# Antibody variants against a plant proteasome subunit

The target is 26S proteasome non-ATPase regulatory subunit 8 like protein A from flowering plants (Mesangiospermae), possibly a single domain of it. Its site is mostly helical, with a short loop, and mixes charged, polar and hydrophobic side chains.

Target sequence: MDPKLTEVSQLFQRFKTAFLRSDFDTCTTFLSQLKVSLTQFRSLPPLFEDTPNAIRELNLARDIYEHAVVLSVKTEDQDAFERDFFQLKPYYTDAG

The binder is an antibody Fv whose heavy chain (HC) and light chain (LC) are each numbered sequentially.

Starting design: VH: QVQLQESGAGLVKPSETLSLTCGVAGGSISGYFSSWIRQPPGKGLEWIGEIKNRDNTNYNPSLKSRVTISVDTSKSQFSLKLSSVTAADTAVYYCARESDSPLRGLAFAYWGQGTLVTVSS VL: DIQMTQSPSILSASVGDRVTITCRASQSIFIDLAWYQQKPGKAPTLVIYDASTLASGVPSRFSGTESGTEFTLTISSLQPDDFATYYCQQYGGNPLTFGQGTKLEIK

Predicted starting complex, target first:
């Protein structure tokens, strides 16, 4: 498994565990770290490079941003909702 | 060095409320999830629920209607109330807290010694 | 609920033996699994977390592995102190659940 994918997947699992526990402060902290770690993947918007792991990277990033949008609803953070939804849209409109 | 100690009545009558307190020494209770776990004599372990703060509690669905977990950070204590008890609630009750490190798993690194609570007439 | 099924329920072994205890999750829990050791009359103590990481102070003869939903605890050379009951516990979903336990007895 690619070490960068493994690292991001592990951190996302920590996020999801915190999310299930309604520990939204911890979720926000992990999300910040996840967003930084996602910058390592060249297959993501806006580059869309064809890498060996492109499909896995895109699916992981989409799932992360989907959870980020739900988190912003749970925390009633309109600014975060708008930012994270903006980041999520290319995974539905431009992946193709 | 985090140390946990359960306290409370060891005998509770059927239909009444089981009430336990866990004291935490040598570390913080604030910012961590603390749990109650029970073990019927000669049987396995069952997670009851957890608390981080007043707004963040999670209960085992099998017990949710009867369980209240609360925390008092000024006393470094958290507590369990289990209402409407029956003989099936007889068990050793443990308090436990998650690990200090944010990079480690969310397993229970710290446990109290356990206290037997018997439900009997 | 995520069911954790341990096998065997009872394992008889001698000092110096290599033993393996298995725990299977009813659905994916990634690596969110811990192993605990419990001696009679005592609280459980953490042995392994995140499927394969040794807890602080645990001897290197203990190891954990994961393959899909199957998790193993291995003790490479049993010592007298290792005879106890072992539980797996998942924290990948709510409610948190434990396996039913494996009693490791002296042969």
């Amino acid at each position: 498994m690619d070490p960068k994918l493994t690292e991001v997947s592990q951190l996302f699992q920590r996020f999801k565990t915190a999310f299930l526990r309604s520990d939204f402060d911890t979720c926000t902290t992990f999300l910040s770290q996840l967003k930084v770690s996602l910058t390592q993947f060249r297959s993501l918007p806006p580059l869309f490079e064809d890498t060996p792991n492109a499909i896995r990277e895109l699916n992981l990033a989409r799932d992360i941003y989907e959870h980020a949008v739900v988190l912003s609803v749970k925390t009633e953070d309109q600014d975060a909702f708008e930012r994270d939804f903006f980041q999520l849209k290319p995974y539905y409109t431009d992946a193709g | 060095q985090v140390q946990l100690q359960e306290s409370g009545a060891g005998l509770v009558k059927p239909s009444e409320t089981l009430s336990l307190t866990c004291g935490v020494a040598g570390g913080s209770i604030s910012g961590y999830f603390s749990s109650w776990i029970r073990q019927p004599p000669g049987k396995g372990l069952e997670w009851i629920g957890e608390i981080k703060n007043r707004d963040n509690t999670n209960y085992n669905p099998s017990l949710k209607s009867r369980v209240t977990i609360s925390v008092d950070t000024s006393k470094s204590q958290f507590s369990l109330k289990l209402s409407s008890v029956t003989a099936a609630d007889t068990a050793v009750y443990y308090c436990a807290r998650e690990s200090d490190s944010p990079l480690r798993g969310l397993a229970f690194a710290y446990w109290g010694q356990g206290t037997l609570v018997t439900v009997s007439s | 609920d995520i069911q954790m099924t341990q096998s065997p329920s009872i394992l008889s072994a001698s000092v110096g033996d290599r033993v393996t205890i298995t725990c299977r999750a009813s659905q994916s829990i990634f690596i969110d699994l811990a192993w605990y050791q419990q001696k009679p009359g005592k609280a459980p103590t953490l042995v392994i977390y995140d499927a394969s990481t040794l807890a602080s102070g645990v001897p290197s003869r203990f190891s954990g592995t994961e393959s899909g939903t199957e998790f193993t605890l291995t003790i490479s050379s049993l010592q007298p102190d290792d005879f106890a009951t072992y539980y797996c516990q998942q924290y990948g979903g709510n409610p948190l659940t434990f396996g039913q336990g494996t009693k490791l007895e002296i042969k």

All structures and binding outcomes here are computational estimates, and none has been measured.

## HC Lys52 to His and LC Phe30 to Thr

This design is predicted to lower affinity. In the starting design, HC Lys52 forms a salt bridge with target Asp23 and a hydrogen bond with target Thr26, while LC Phe30 rests against target Gln10 and Gln13. The variant cannot be placed reliably. A shorter, mostly neutral histidine would probably lose the salt bridge, but either change could be responsible.

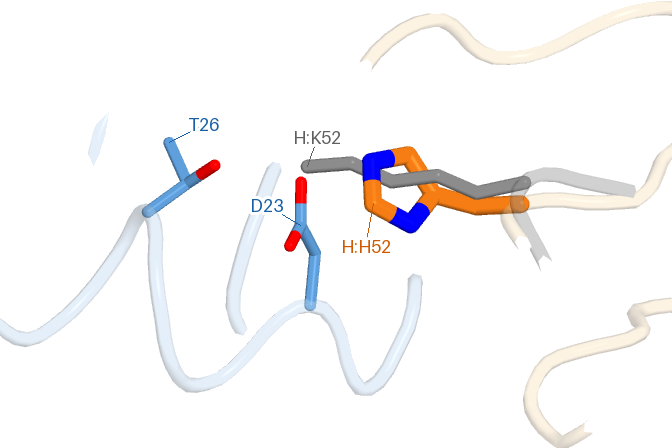
HC Lys52 (gray) to His (orange), overlaid on the earlier pose, with target Asp23 and Thr26 (blue). Dashes in these pictures mark polar contacts in a single prediction; a bond that most other predictions lack is treated as absent in the text.

## LC Asp32 to Tyr

This change yields a looser predicted binder. LC Asp32 hydrogen-bonds to target Gln13 and pairs with target Arg14. No dependable pose emerges for tyrosine, which plausibly suffers from both lost charge and added bulk.

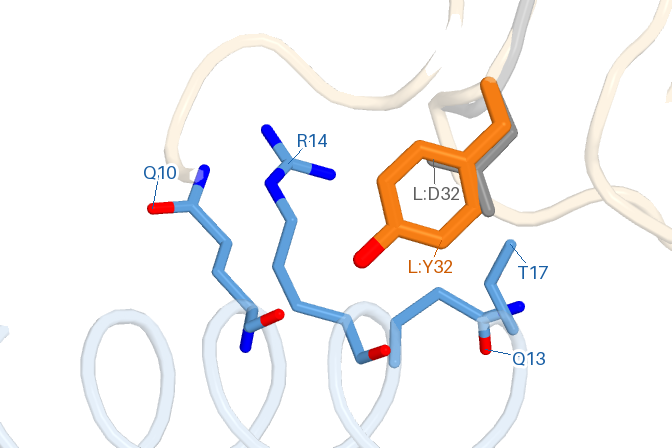
LC Asp32 to Tyr, overlaid on the earlier pose, with target Gln10, Gln13, Arg14 and Thr17.

## LC Phe30 to Tyr and LC Ile31 to Ser

Predicted binding is about unchanged, and neither change is kept. Tyrosine still lies against target Gln13, but both positions lose contact with target Gln10, suggesting that this packing contributes little.

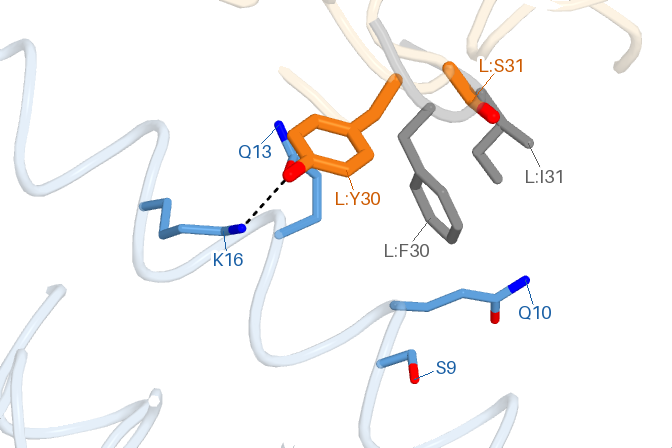
LC Phe30 to Tyr and Ile31 to Ser, with target Ser9, Gln10, Gln13 and Lys16.

## LC Phe30 to Val and LC Asn94 to Asp

This pair is modelled as affinity-lowering, with an uncertain pose. LC Asn94 hydrogen-bonds to the backbone of target Leu20, and aspartate could not replace it as a donor. Valine also removes the ring beside target Gln10 and Gln13, so the effects cannot be separated.

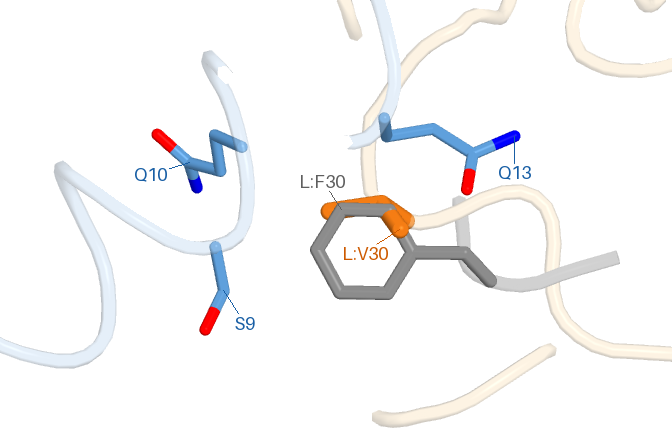
LC Phe30 to Val, with target Ser9, Gln10 and Gln13.

## LC Asn94 to Leu

This change yields a tighter predicted binder, which becomes the best design so far. The backbone hydrogen bond gives way to packing against target Leu20 and Arg21. Leucine probably suits the nonpolar surface formed by the target's leucine and the aliphatic stem of its arginine.

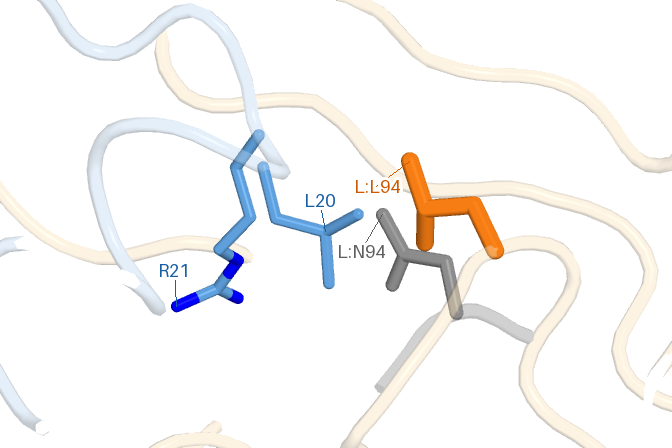
LC Asn94 to Leu, with target Leu20 and Arg21.

## HC Phe33 to Asp and HC Asn56 to Glu

Computed binding is greatly weakened relative to the best design so far. HC Phe33 lies against target Arg21 and Asp23, while HC Asn56 only grazes target residues 21 to 23. The variant has no reliable pose, but losing the ring and placing two acids near target Asp23 could both be costly.

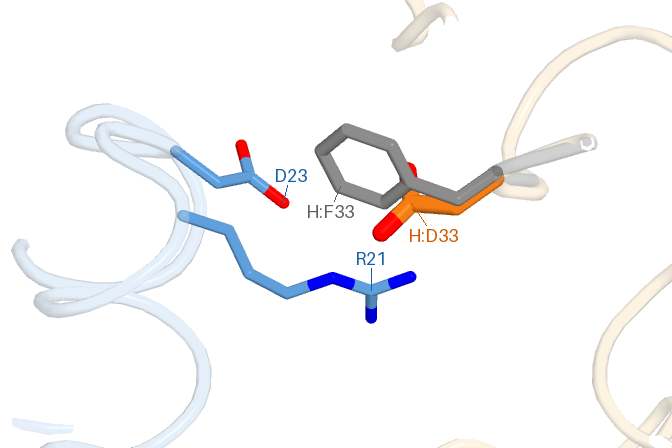
HC Phe33 to Asp, overlaid on the earlier pose, with target Arg21 and Asp23.

## HC Glu50 to Tyr

This design is predicted to lower affinity sharply. HC Glu50 is one of two acids paired with target Arg21, and a bulky, neutral tyrosine cannot reproduce that salt bridge. Although the new pose is uncertain, this single change suggests that the acid is central to the interface.

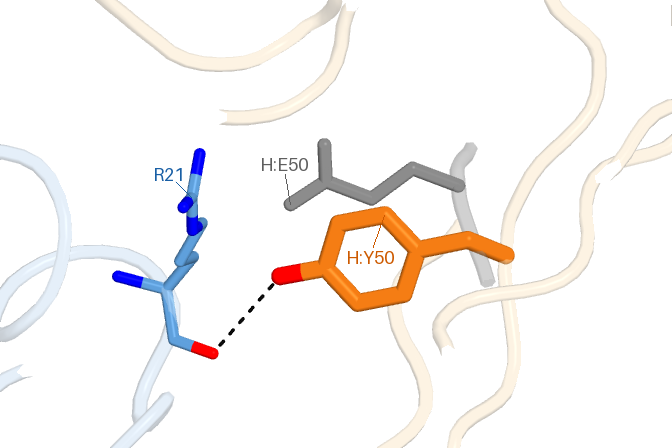
HC Glu50 to Tyr, with target Arg21.

## HC Glu98 to Ser and LC Asp50 to Trp

Together these changes yield a far looser predicted binder with no trustworthy pose. They remove two salt bridges, from HC Glu98 to target Arg21 and from LC Asp50 to target Arg14. Lost charge pairing is the likely cause, though each change's share is unknown.

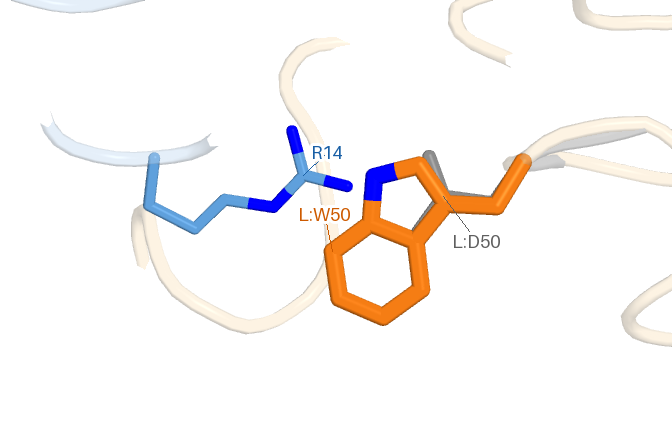
LC Asp50 to Trp, overlaid on the earlier pose, with target Arg14.

## HC Leu106 to Pro and LC Phe30 to Leu

Expected binding is about level with the best design so far, and the pair is not kept. Proline preserves the packing against target Thr17 and Arg21, and leucine takes over the ring's contact with target Gln13. Similar nonpolar contacts fit the similar outcome.

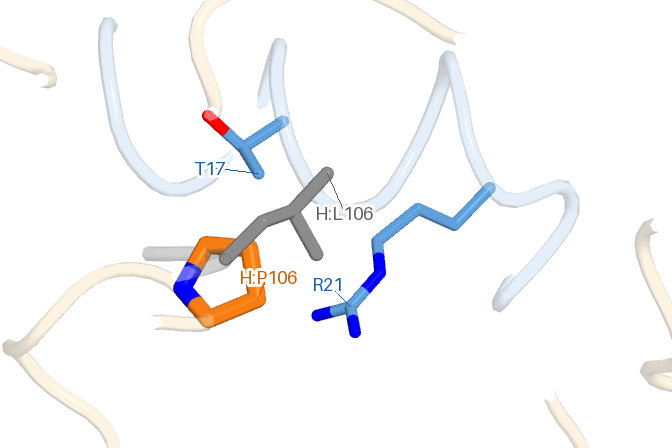
HC Leu106 to Pro, with target Thr17 and Arg21.

## HC Leu106 to Pro and LC Phe30 to Gly

This pair is modelled as affinity-enhancing, and both changes carry forward. Proline again meets target Thr17 and Arg21, while glycine gives up the contact with target Gln13. Only LC position 30 differs from the previous design, so glycine is favored over leucine alongside this proline. The contacts do not explain why, although glycine may let the loop settle differently.

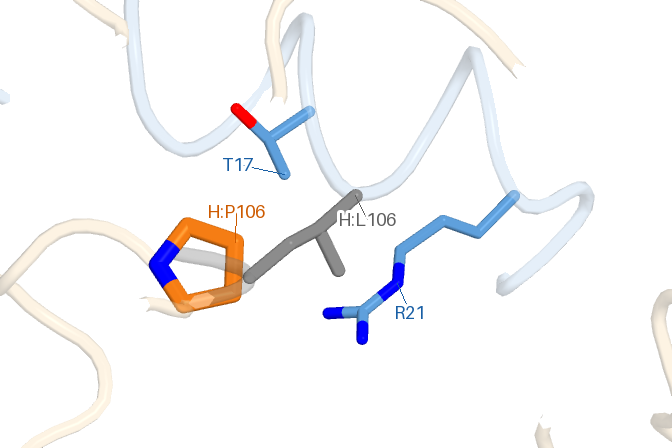
HC Leu106 to Pro, with target Thr17 and Arg21.

## HC Ala107 to Ile

This change yields a roughly equivalent predicted binder and is not kept. Neither side chain touches the target consistently. Elsewhere, HC Leu103, LC Ile31 and the LC Gly92 backbone gain contacts with target Thr29, Gln10 and Thr17, respectively. HC Lys52 loses its packing against target Asp23 and its hydrogen bond to target Thr26, so gains and losses may cancel.

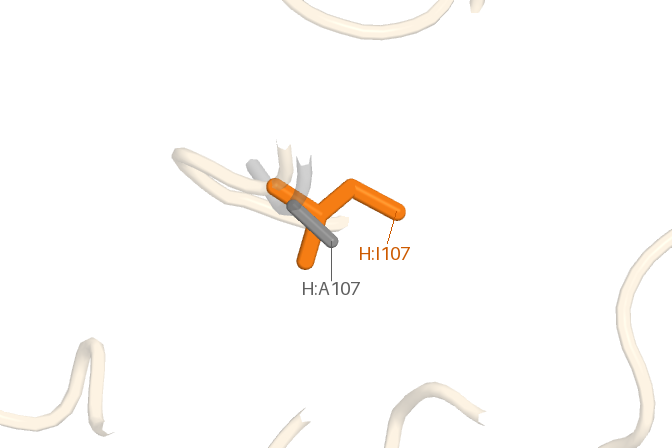
HC Ala107 to Ile, with the earlier binder overlaid on the new pose.

## HC Ser99 to Ile and HC Arg104 to Glu

Predicted binding is weakened relative to the best design so far. HC position 99 makes no lasting target contact in either form, and HC position 104 only brushes target Arg14 with either charge. LC Leu94 even gains packing against target Arg21, so the contacts leave the decline unexplained.

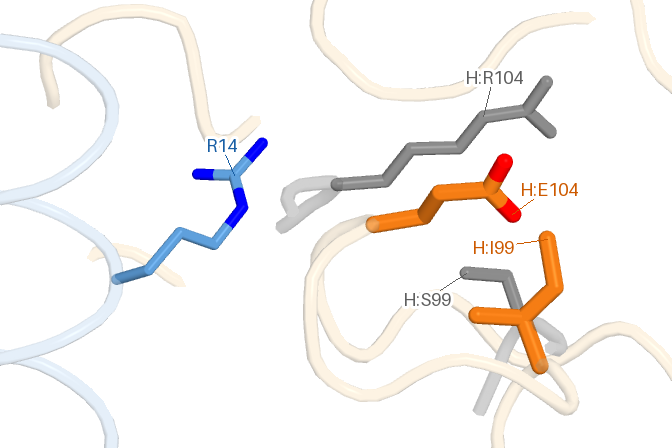
HC Arg104 to Glu and Ser99 to Ile, with target Arg14.

## LC Leu94 to Lys

This design is computed to lower affinity. Lysine keeps the packing against target Leu20 and adds a hydrogen bond to its backbone. That bond apparently fails to offset the cost of a positive charge on a nonpolar patch beside target Arg21.

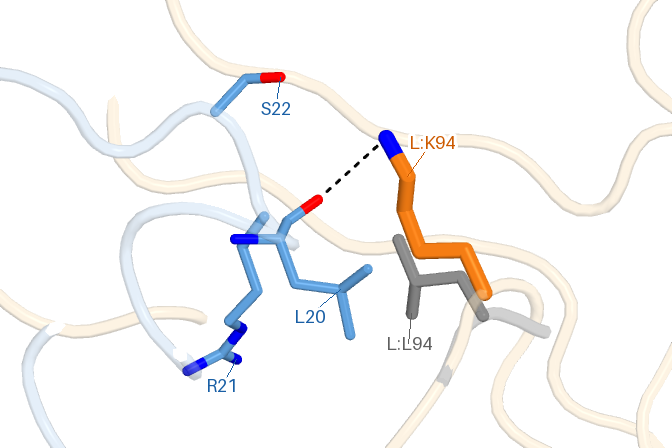
LC Leu94 to Lys, with target Leu20, Arg21 and Ser22.

## LC Asp32 to Glu

Lengthening this acid yields a looser predicted binder. The salt bridge to target Arg14 and the packing against target Gln13 survive, and the HC Leu103 backbone gains a hydrogen bond to that arginine. However, the hydrogen bond to target Gln13 disappears. Taken with the tyrosine result, this suggests that the position needs aspartate's short reach as well as its charge.

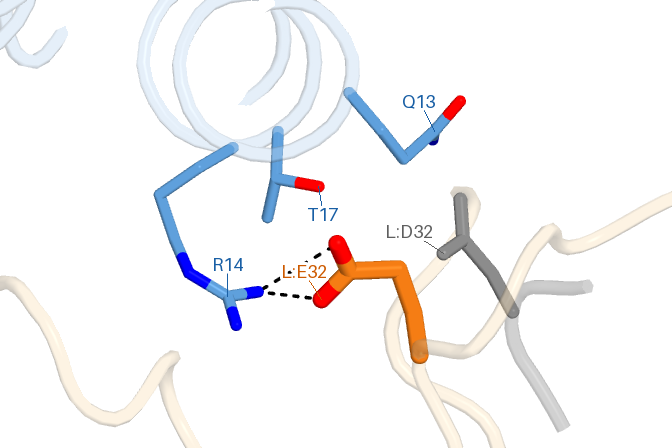
LC Asp32 to Glu, with target Gln13, Arg14 and Thr17.

## HC Lys52 to Tyr and HC Arg104 to Gln

Modelled binding is much weaker than in the best design so far. Tyrosine loses all of lysine's contacts with target Asp23 and Thr26, and glutamine loses a glancing contact with target Arg14. The pose shifts, rearranging several hydrogen bonds and separating HC Pro106 from target Thr17. The lost salt bridge is a plausible cause, but neither change is tested alone.

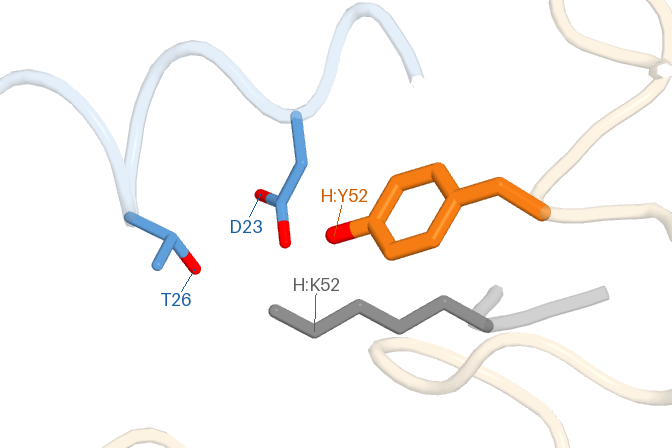
HC Lys52 to Tyr, with target Asp23 and Thr26.

## HC Arg104 to Glu

This design is predicted to preserve affinity and is not kept. Both side chains only skim target Arg14, which may explain why reversing the charge matters little. The earlier decline with this change therefore points to HC Ser99 to Ile, alone or in combination.

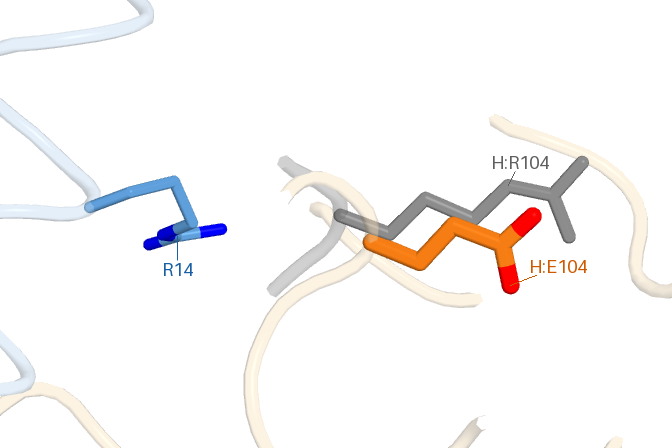
HC Arg104 to Glu, with target Arg14.

## HC Ser101 to Asp and HC Ala107 to Ile

These changes yield a tighter predicted binder, and both are kept. Neither position holds a stable target contact, but the pose shifts. HC Asn56 and Leu103 gain packing against target Ser22 and Thr29, respectively, and the LC Ile29 backbone hydrogen-bonds to target Gln13. HC Lys52 retains only its salt bridge to target Asp23. Because HC Ile107 alone makes little difference, the gain appears to require HC Asp101, perhaps through an effect on loop shape.

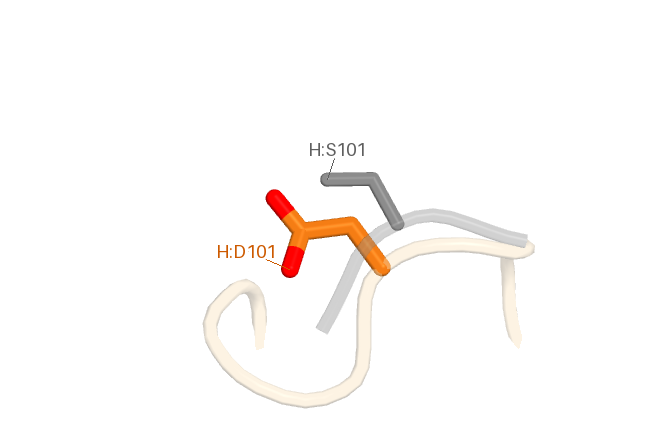
HC Ser101 to Asp, with the earlier binder overlaid on the new pose.

## The final design and what the predictions favor

The best design overall combines HC Ser101 to Asp, Leu106 to Pro and Ala107 to Ile with LC Phe30 to Gly and Asn94 to Leu. Its predicted binding is far better than that of the starting design, and its interface is modelled with moderate confidence.

Final design: VH: QVQLQESGAGLVKPSETLSLTCGVAGGSISGYFSSWIRQPPGKGLEWIGEIKNRDNTNYNPSLKSRVTISVDTSKSQFSLKLSSVTAADTAVYYCARESDDPLRGPIFAYWGQGTLVTVSS VL: DIQMTQSPSILSASVGDRVTITCRASQSIGIDLAWYQQKPGKAPTLVIYDASTLASGVPSRFSGTESGTEFTLTISSLQPDDFATYYCQQYGGLPLTFGQGTKLEIK

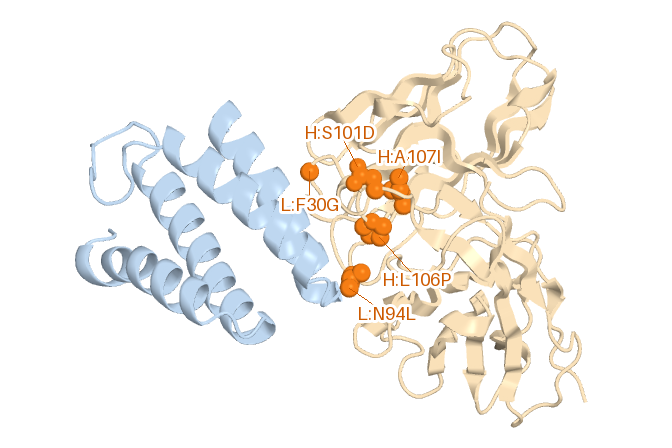
The final complex, with the target pale blue, the binder pale orange and side chains that differ from the start as orange spheres.

The predictions favor charge pairing at three points: HC Glu50 and Glu98 with target Arg21, LC Asp32 and Asp50 with target Arg14, and HC Lys52 with target Asp23. Around these they favor nonpolar packing, most clearly from LC Leu94 against target Leu20 and Arg21. HC Phe33 and Pro106 also flank target Arg21, and HC Leu103 covers target Thr29 and Phe30. Residues without direct contacts seem to matter too, with LC Gly30 favored alongside HC Pro106, and HC Asp101 alongside HC Ile107.

The predictions disfavor replacing the paired charges with aromatic residues, lengthening LC Asp32 and placing a charge at LC position 94. On evidence from paired changes, they also disfavor acids at HC positions 33 and 56, near target Asp23, and isoleucine at HC position 99.